User: The target is a Crp/Fnr family transcriptional regulator from Gammaproteobacteria: MEMLNLNKGRKQSAELVKLFEQLDAPSRRSLLDYAQWLAERGGRRTDEAEPDAPTRPLDIPRPESESVIKAIKRLSATYPMIDRGKLFNQTSTLMTQHVMQGREAADIIDELEALFRAEFEKLEGAE

The starting minibinder is: QEIAEALNPERKKVVQKFIKALMYYIFNPWNNDDDPDFEAKILQSATEALKEIIKEGPKMSAEELEKELKKIFKKFFEEDQ

Computed backbone of the complex, before any changes:
Amino acid sequence: MEMLNLNKGRKQSAELVKLFEQLDAPSRRSLLDYAQWLAERGGRRTDEAEPDAPTRPLDIPRPESESVIKAIKRLSATYPMIDRGKLFNQTSTLMTQHVMQGREAADIIDELEALFRAEFEKLEGAE
Amino acid sequence: QEIAEALNPERKKVVQKFIKALMYYIFNPWNNDDDPDFEAKILQSATEALKEIIKEGPKMSAEELEKELKKIFKKFFEEDQ
Repeated sequence: MEMLNLNKGRKQSAELVKLFEQLDAPSRRSLLDYAQWLAERGGRRTDEAEPDAPTRPLDIPRPESESVIKAIKRLSATYPMIDRGKLFNQTSTLMTQHVMQGREAADIIDELEALFRAEFEKLEGAE
Repeated sequence: QEIAEALNPERKKVVQKFIKALMYYIFNPWNNDDDPDFEAKILQSATEALKEIIKEGPKMSAEELEKELKKIFKKFFEEDQ
């Protein structure tokens, strides 16, 4: 395999490697933990990675109609203090139900909102 | 066990792998310049294409299904050419 043959002009993988190489050691570990979550269930929270995150949810209104994807992006922006790696498996399960089992977007979004809010309440109460 | 008849465990694992890859892009914007709507549109189009392929999933082997799903991801996330 040629190193130059990694197709640096077309690879999403190459961009991921570039970002990884730019990270310091703690951030590299966090990325690897997240990638492991992607492959299986065993991810860890990186609770040290958010000391300067906002402590309150942002005020982003829910549209009358939106896709599940837009809802996940909106909720992620609404709750930046939540470790997204912690929610990855649960949100992936909901997305699987939407895509594979045909559950309606509105129902999935309701559950996503409850999921993000419940996780925020745990953070707020755990202090 | 009726879920197994619609999409057996081998094919379900293939689909779940690609859904998790999709979720990764949702949580980690790859463009992330000033146009989050652009990424959302691409992700939505990829999601709709996945739904269409999954409808045909019981007619496909797991290998065929993985091939089609790889095509979707190449189409929507491999655009620097």

Where do they meet?

Advisor: On a mostly helical target surface. Binder helix 1 lies against target I72, F88 and the stretch from T91 to M100, while helix 2 reaches target S67, I69, K70, K73 and H98. All structures and outcomes here are computed, and none is measured.

User: Would I19V/M23W/K51E in the binder be a gain or a loss?

Advisor: A large predicted loss, with no reliable placement on the target. Originally, binder I19 rests on target M95, T96 and V99, M23 nestles among target I72, F88, T91, S92 and M95, and K51 hydrogen-bonds to target H98. Tryptophan may crowd its site, but the smaller valine or the reversed charge could also matter.

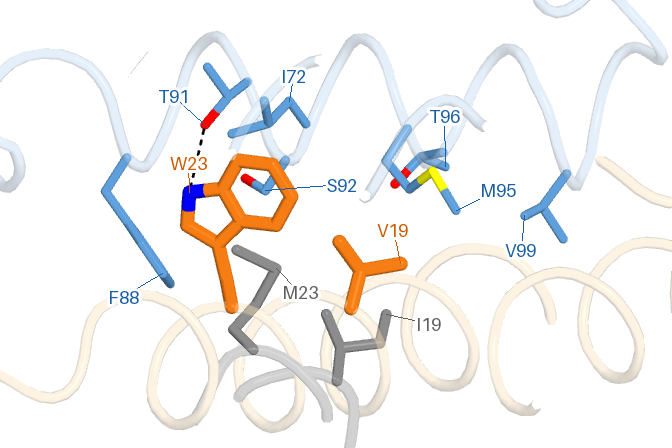
M23W and I19V near target F88, M95 and V99, with old side chains gray, new ones orange and target residues blue. Throughout, dashed lines are the polar contacts of just the one model drawn; the text counts only contacts that most of the models share.

User: What would you expect from A4S/K20R/Q44D?

Advisor: Stronger binding, probably. Binder R20 keeps the contact with target F88 and adds a hydrogen bond to target N89. Binder D44 retains the bond to target S67 and now leans on target I69, while S4 has no consistent partner. The binder also shifts, so credit is uncertain. This mutant becomes the working design.

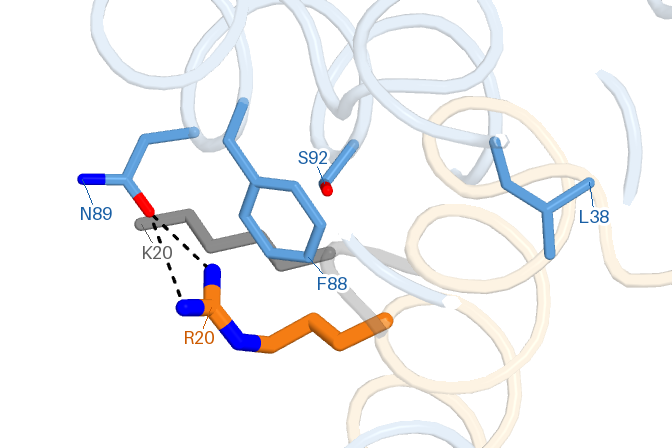
K20R beside target F88, N89 and S92.

User: Which binds more tightly, the A21L/I26V mutant or the working design?

Advisor: The mutant, by prediction, so both substitutions carry forward. Binder V26 touches target I69 and I72 as isoleucine does, and L21 gives up a faint contact with target L6. The gain may come from repositioning, which gives binder F27 a backbone hydrogen bond to target R84.

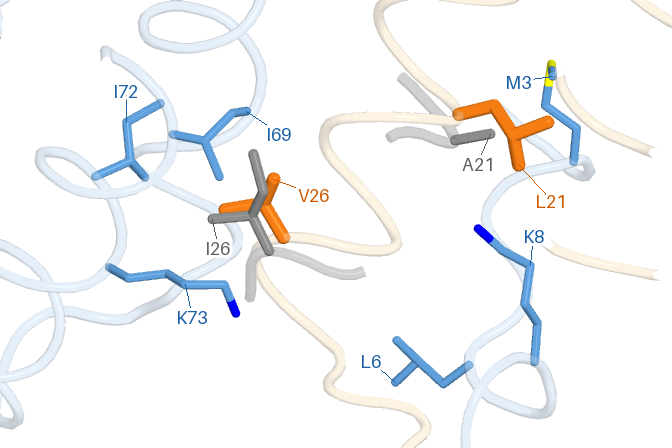
I26V and A21L with target L6, I69, I72 and K73.

User: Up, down or flat after F27H/W30Y?

Advisor: Flat in the predictions, so the working design stays. Binder H27 loses target I72 and R84 but keeps F88 and T91, hydrogen-bonding to the latter. That bond may offset the lost packing. Either ring at binder position 30 only grazes the target.

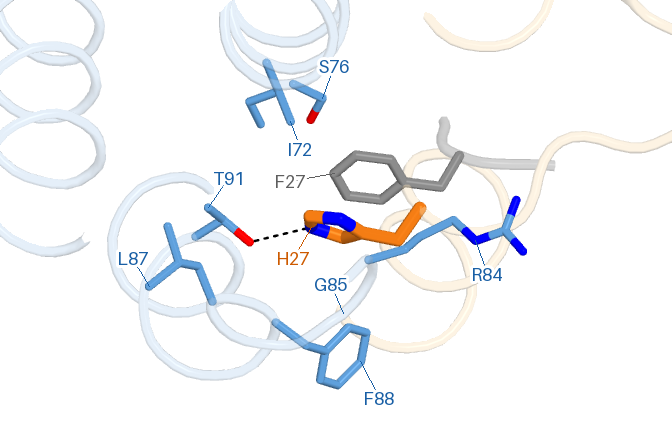
F27H among target I72, R84, F88 and T91.

User: True or false: I19R/R20A weakens binding.

Advisor: True, heavily so in the predictions, which find no convincing complex. A charge replaces binder I19 against the largely nonpolar target M95, T96, V99 and M100, a plausible mismatch. Alanine also removes the binder R20 side chain that reaches target F88 and N89. Neither is kept.

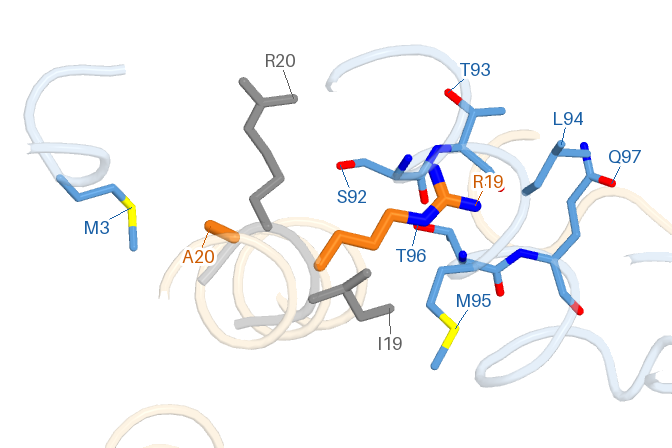
I19R and R20A laid onto the earlier pose, near target S92, M95 and T96.

User: Gain or loss with I19E/Y25N?

Advisor: A large predicted loss, again without a trustworthy pose. Binder Y25 has no lasting target contact, so suspicion falls on burying a carboxylate against target M95 and V99. Asparagine might also destabilize helix 1.

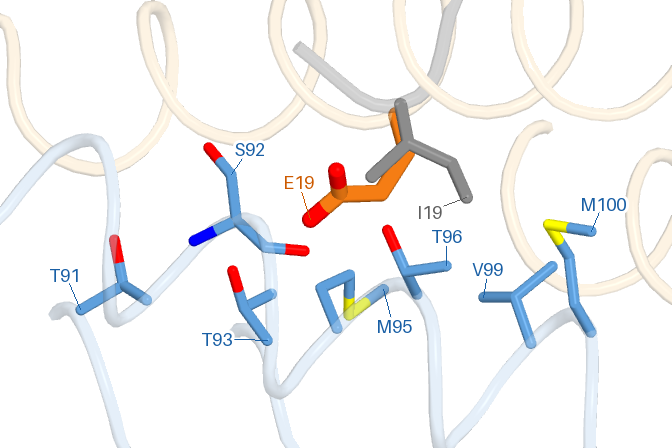
I19E laid onto the earlier pose, facing target M95, V99 and M100.

User: What should I expect from L21F/L22M/K51R?

Advisor: Weaker binding, likely, so these are dropped. Binder F21 picks up target M1 and M3, and M22 remains marginal. Binder R51 still lies on target H98 and V99, with its hydrogen bond going to the H98 backbone. The pose moves, but these contacts don't explain the decline.

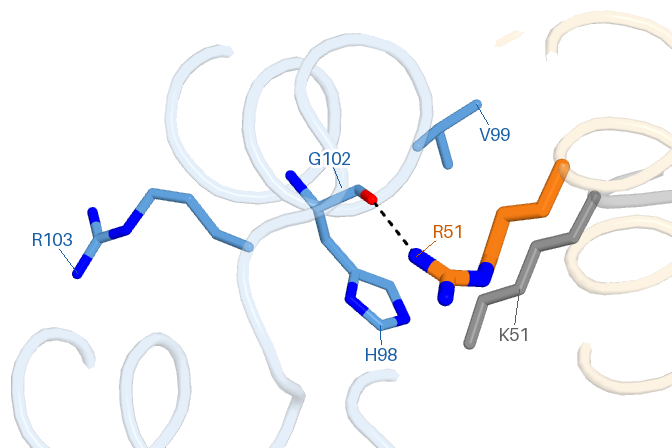
K51R alongside target H98 and V99.

User: How does V15A/I19M/P29M compare with the working design?

Advisor: The working design is predicted to bind more tightly. Binder A15 still reaches target M100, but M19 no longer does, and M29 has no partner. Binder K12 also loses target M100, and binder E39 its salt bridge to target K73, although W30 now touches that lysine. Smaller or more flexible side chains may seat helix 1 less well.

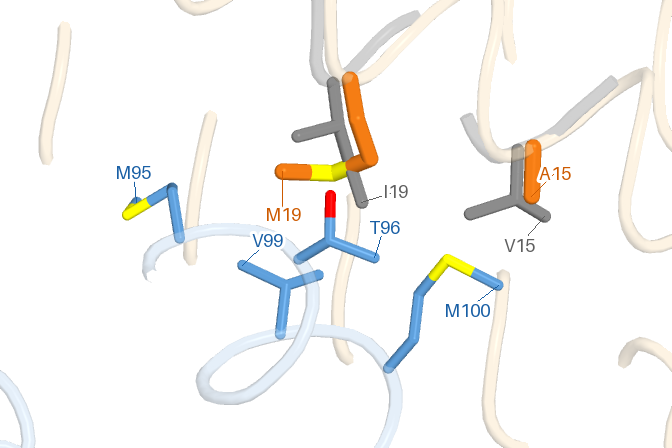
I19M and V15A near target M95, V99 and M100, with the old binder laid onto the new pose.

User: Which way does binding go after I3V/R20K?

Advisor: Predicted binding is flat, and nothing carries forward. Neither residue at binder position 3 holds a target contact. Binder K20 stays on target F88 without the hydrogen bond to N89, suggesting that this bond is dispensable.

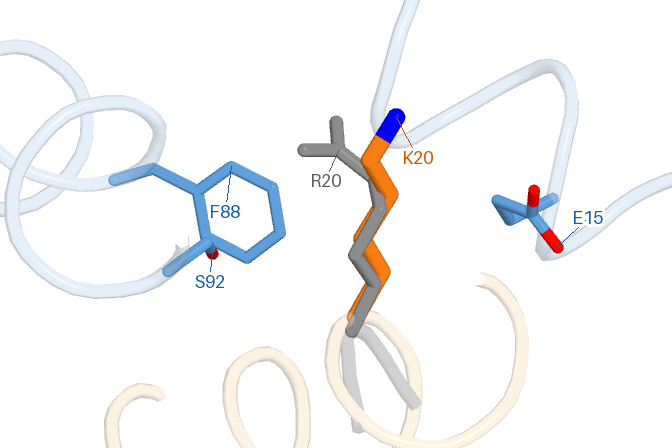
R20K beside target F88 and S92, with the old binder laid onto the new pose.

User: True or false: the L7V/K12M/I19Q mutant binds less tightly.

Advisor: True, by a wide predicted margin. Binder Q19 hydrogen-bonds to target T96 but loses V99 and M100. Binder M12 preserves contact with target M100, while V7 gives up a slight one. A polar bond seems a poor trade for hydrophobic packing here.

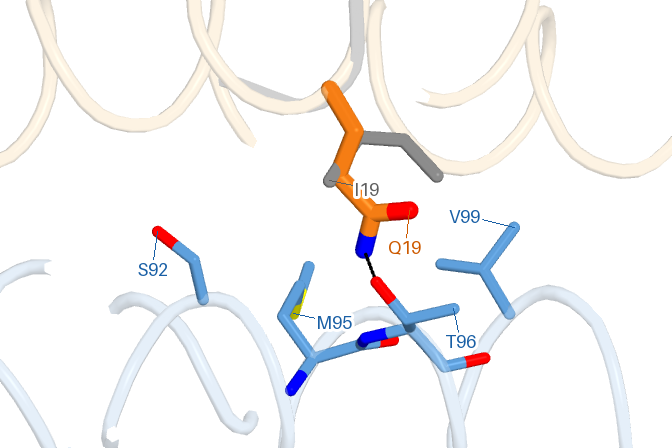
I19Q near target M95, T96 and V99, with the old binder laid onto the new pose.

User: Would K17I/I54M help or hurt?

Advisor: It is predicted to hurt. Binder I54 sits on target V99 and M100, whereas M54 has no stable contact, and the salt bridge from binder E39 to target K73 disappears. Binder position 17 stays off the target, so the lost packing at 54 is the likelier cause.

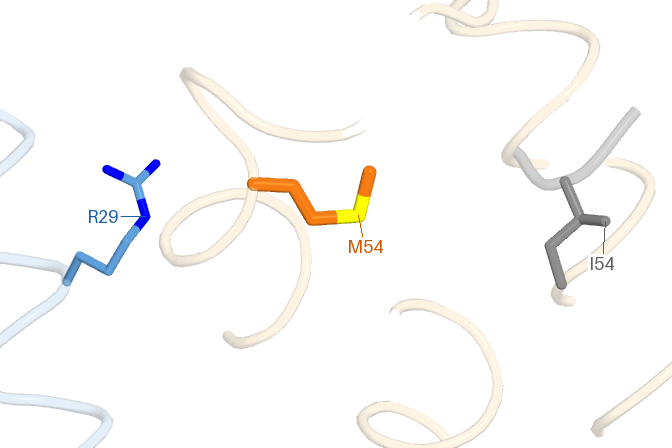
I54M with target R29, the old binder laid onto the new pose.

User: What would you expect of K12W/Y24S/K51F?

Advisor: Probably weaker binding, so the working design stands. Binder W12 extends from target M100 to T96 and Q101, and S24, like tyrosine, only brushes target F88. Binder F51 keeps target V99 but loses H98. Its ring cannot replace lysine's hydrogen bond, which may contribute.

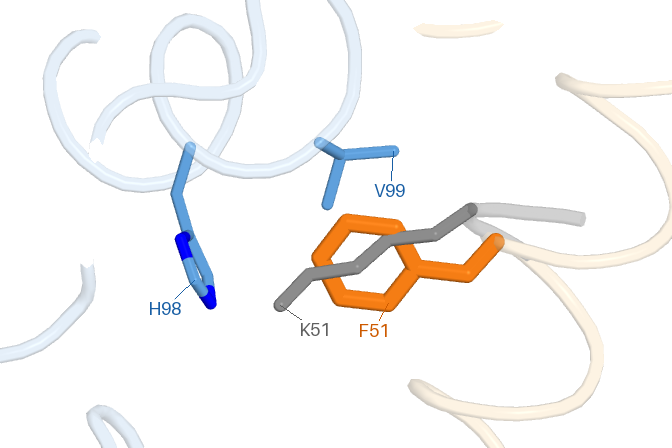
K51F next to target H98 and V99.

User: Which is tighter, Q16R/T47L/F73M or the working design?

Advisor: The mutant is predicted tighter and becomes the working design. Binder T47 touches only target M95, while L47 spans I69 and M95, plausibly filling the nonpolar space between them. Binder R16 remains marginal at target T96, and M73 is off the interface. Binder S4 also gains packing against target M100 as I19 loses target T96. Leucine is the likeliest contributor, though it is not tested alone.

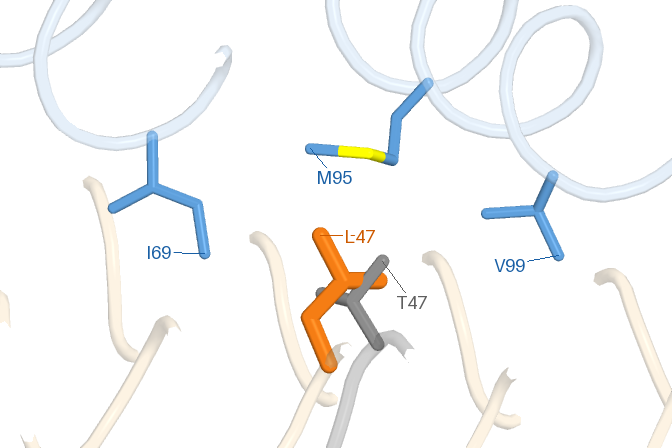
T47L among target I69, M95 and V99.

User: Up, down or flat with V15N/R20M/D80L?

Advisor: Sharply down, by prediction. Binder N15 places a polar amide against target M100, M20 keeps target F88 but loses N89, and L80 has no partner. Binder S4 loses its packing and backbone bond with target M100, although I19 gains that residue. Since lysine at 20 manages without the N89 bond, disruption around target M100 or the lost positive charge seems more relevant.

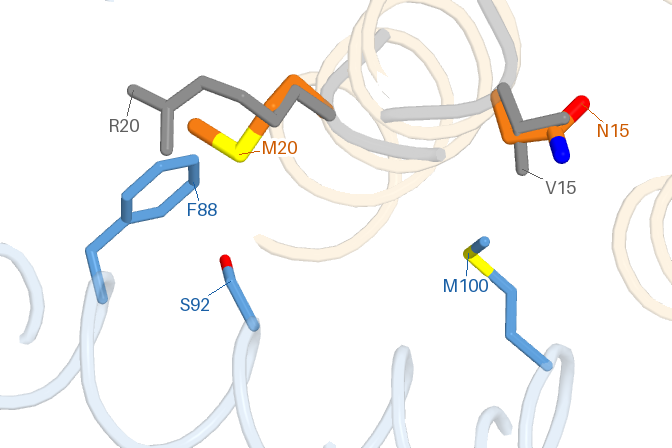
R20M and V15N near target F88 and M100, with the old binder laid onto the new pose.

User: True or false: S4E/R20L/Y25V loosens the complex.

Advisor: True, and the predicted drop is large. Binder E4 trades target M100 for a hydrogen bond to Q101, L20 keeps target F88 without N89, and V25 loses a faint touch on target K8. Binder V26 also loses its backbone bond to target K73. New packing on target V99 from helix 2 apparently cannot compensate.

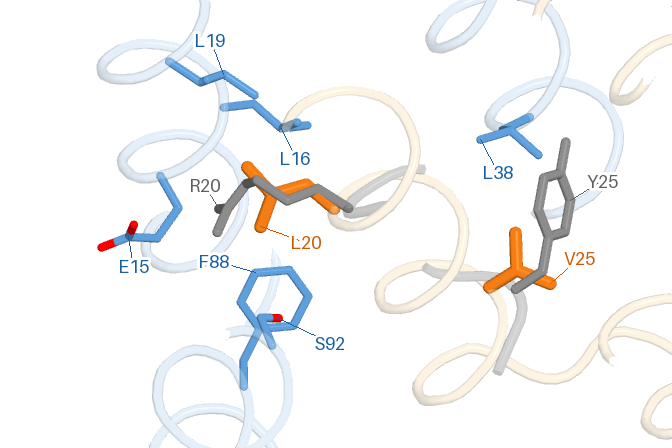
R20L and Y25V with target E15, F88 and S92, the old binder laid onto the new pose.

User: Is V26L/A40G/L47S a gain or a loss?

Advisor: A large predicted loss. Binder S47 only skims target M95 and V99, giving up leucine's hold on target I69 and M95, and G40 leaves target K70. Binder L26 still covers target I69 and I72 but lacks the backbone bond to K73. Helix 2 probably suffers from reduced packing and glycine's flexibility.

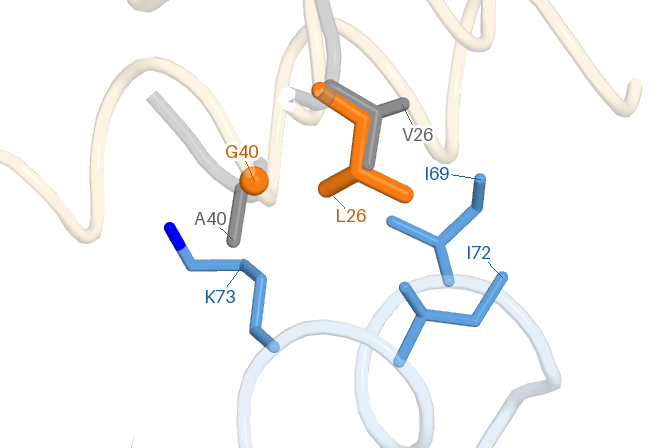
V26L and A40G near target I69, I72 and K73, with the old binder laid onto the new pose.

User: What do you expect after Y24S/A49R?

Advisor: Likely weaker binding. In the current working design, binder Y24 rests on target L6, whereas S24 meets target F88. Binder position 49 has no target partner either way. Losing the ring may drive the accompanying shift, which separates binder S4 from target M100 and binder M23 from target T91.

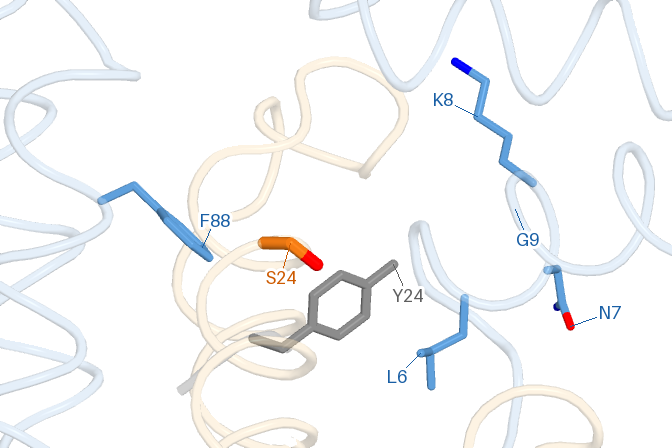
Y24S with target L6, K8 and F88.

User: Does R20M/F27Y/L47D or the working design bind more tightly?

Advisor: The working design, by far, in the predictions. Binder D47 leaves target I69 and M95 for a hydrogen bond to S67 and a salt bridge with K70. Binder Y27 bonds to target S76 but abandons R84, F88 and T91, and M20 loses target N89. The new polar pairings seem unable to repay the lost packing.

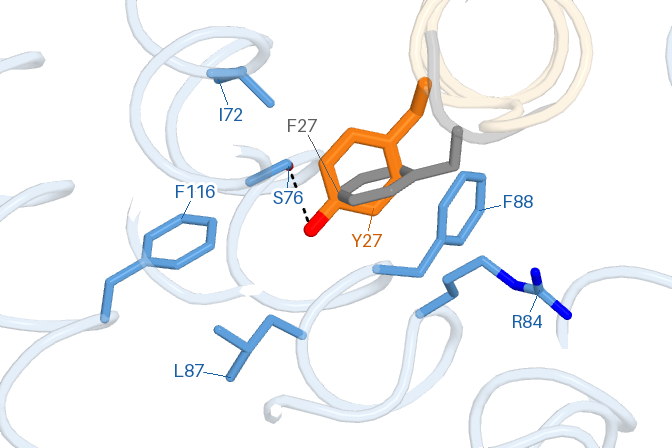
F27Y near target I72, S76 and F88, with the old binder laid onto the new pose.

User: Which design is best overall, and what does this target want?

Advisor: The best carries A4S/Q16R/K20R/A21L/I26V/Q44D/T47L/F73M. It has a confidently modelled interface and far better predicted binding than the start: QEISEALNPERKKVVRKFIRLLMYYVFNPWNNDDDPDFEAKILDSALEALKEIIKEGPKMSAEELEKELKKIMKKFFEEDQ

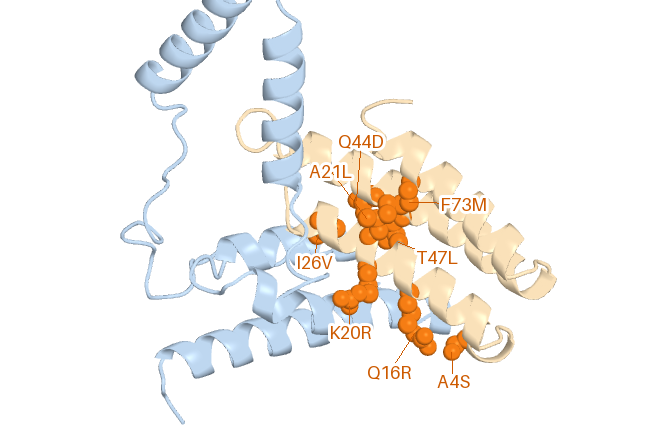
The final complex, with the target pale blue, the binder pale orange and changed side chains as orange spheres.

Because substitutions come in groups, individual preferences are inferences. The predictions favor a hydrophobic core: binder I19 on target M95 and V99, M23 among target I72, F88 and M95, V26 on target I69 and I72, and L47 between target I69 and M95. Binder F27 covers target F88 and T91, with histidine apparently tolerated.

Around that core, they favor arginine or lysine at binder 20 over target F88, binder K51 bonding to target H98, and binder D44 and E39 pairing with target S67 and K73. Binder S4 and V15 against target M100, and Y24 against target L6, appear worth preserving.

They disfavor charged or polar side chains at binder 19, serine or aspartate at 47, and trading core packing for extra hydrogen bonds. Tryptophan at 23, methionine at 54 and uncharged residues at 20 also appear only in mutants predicted to bind more weakly.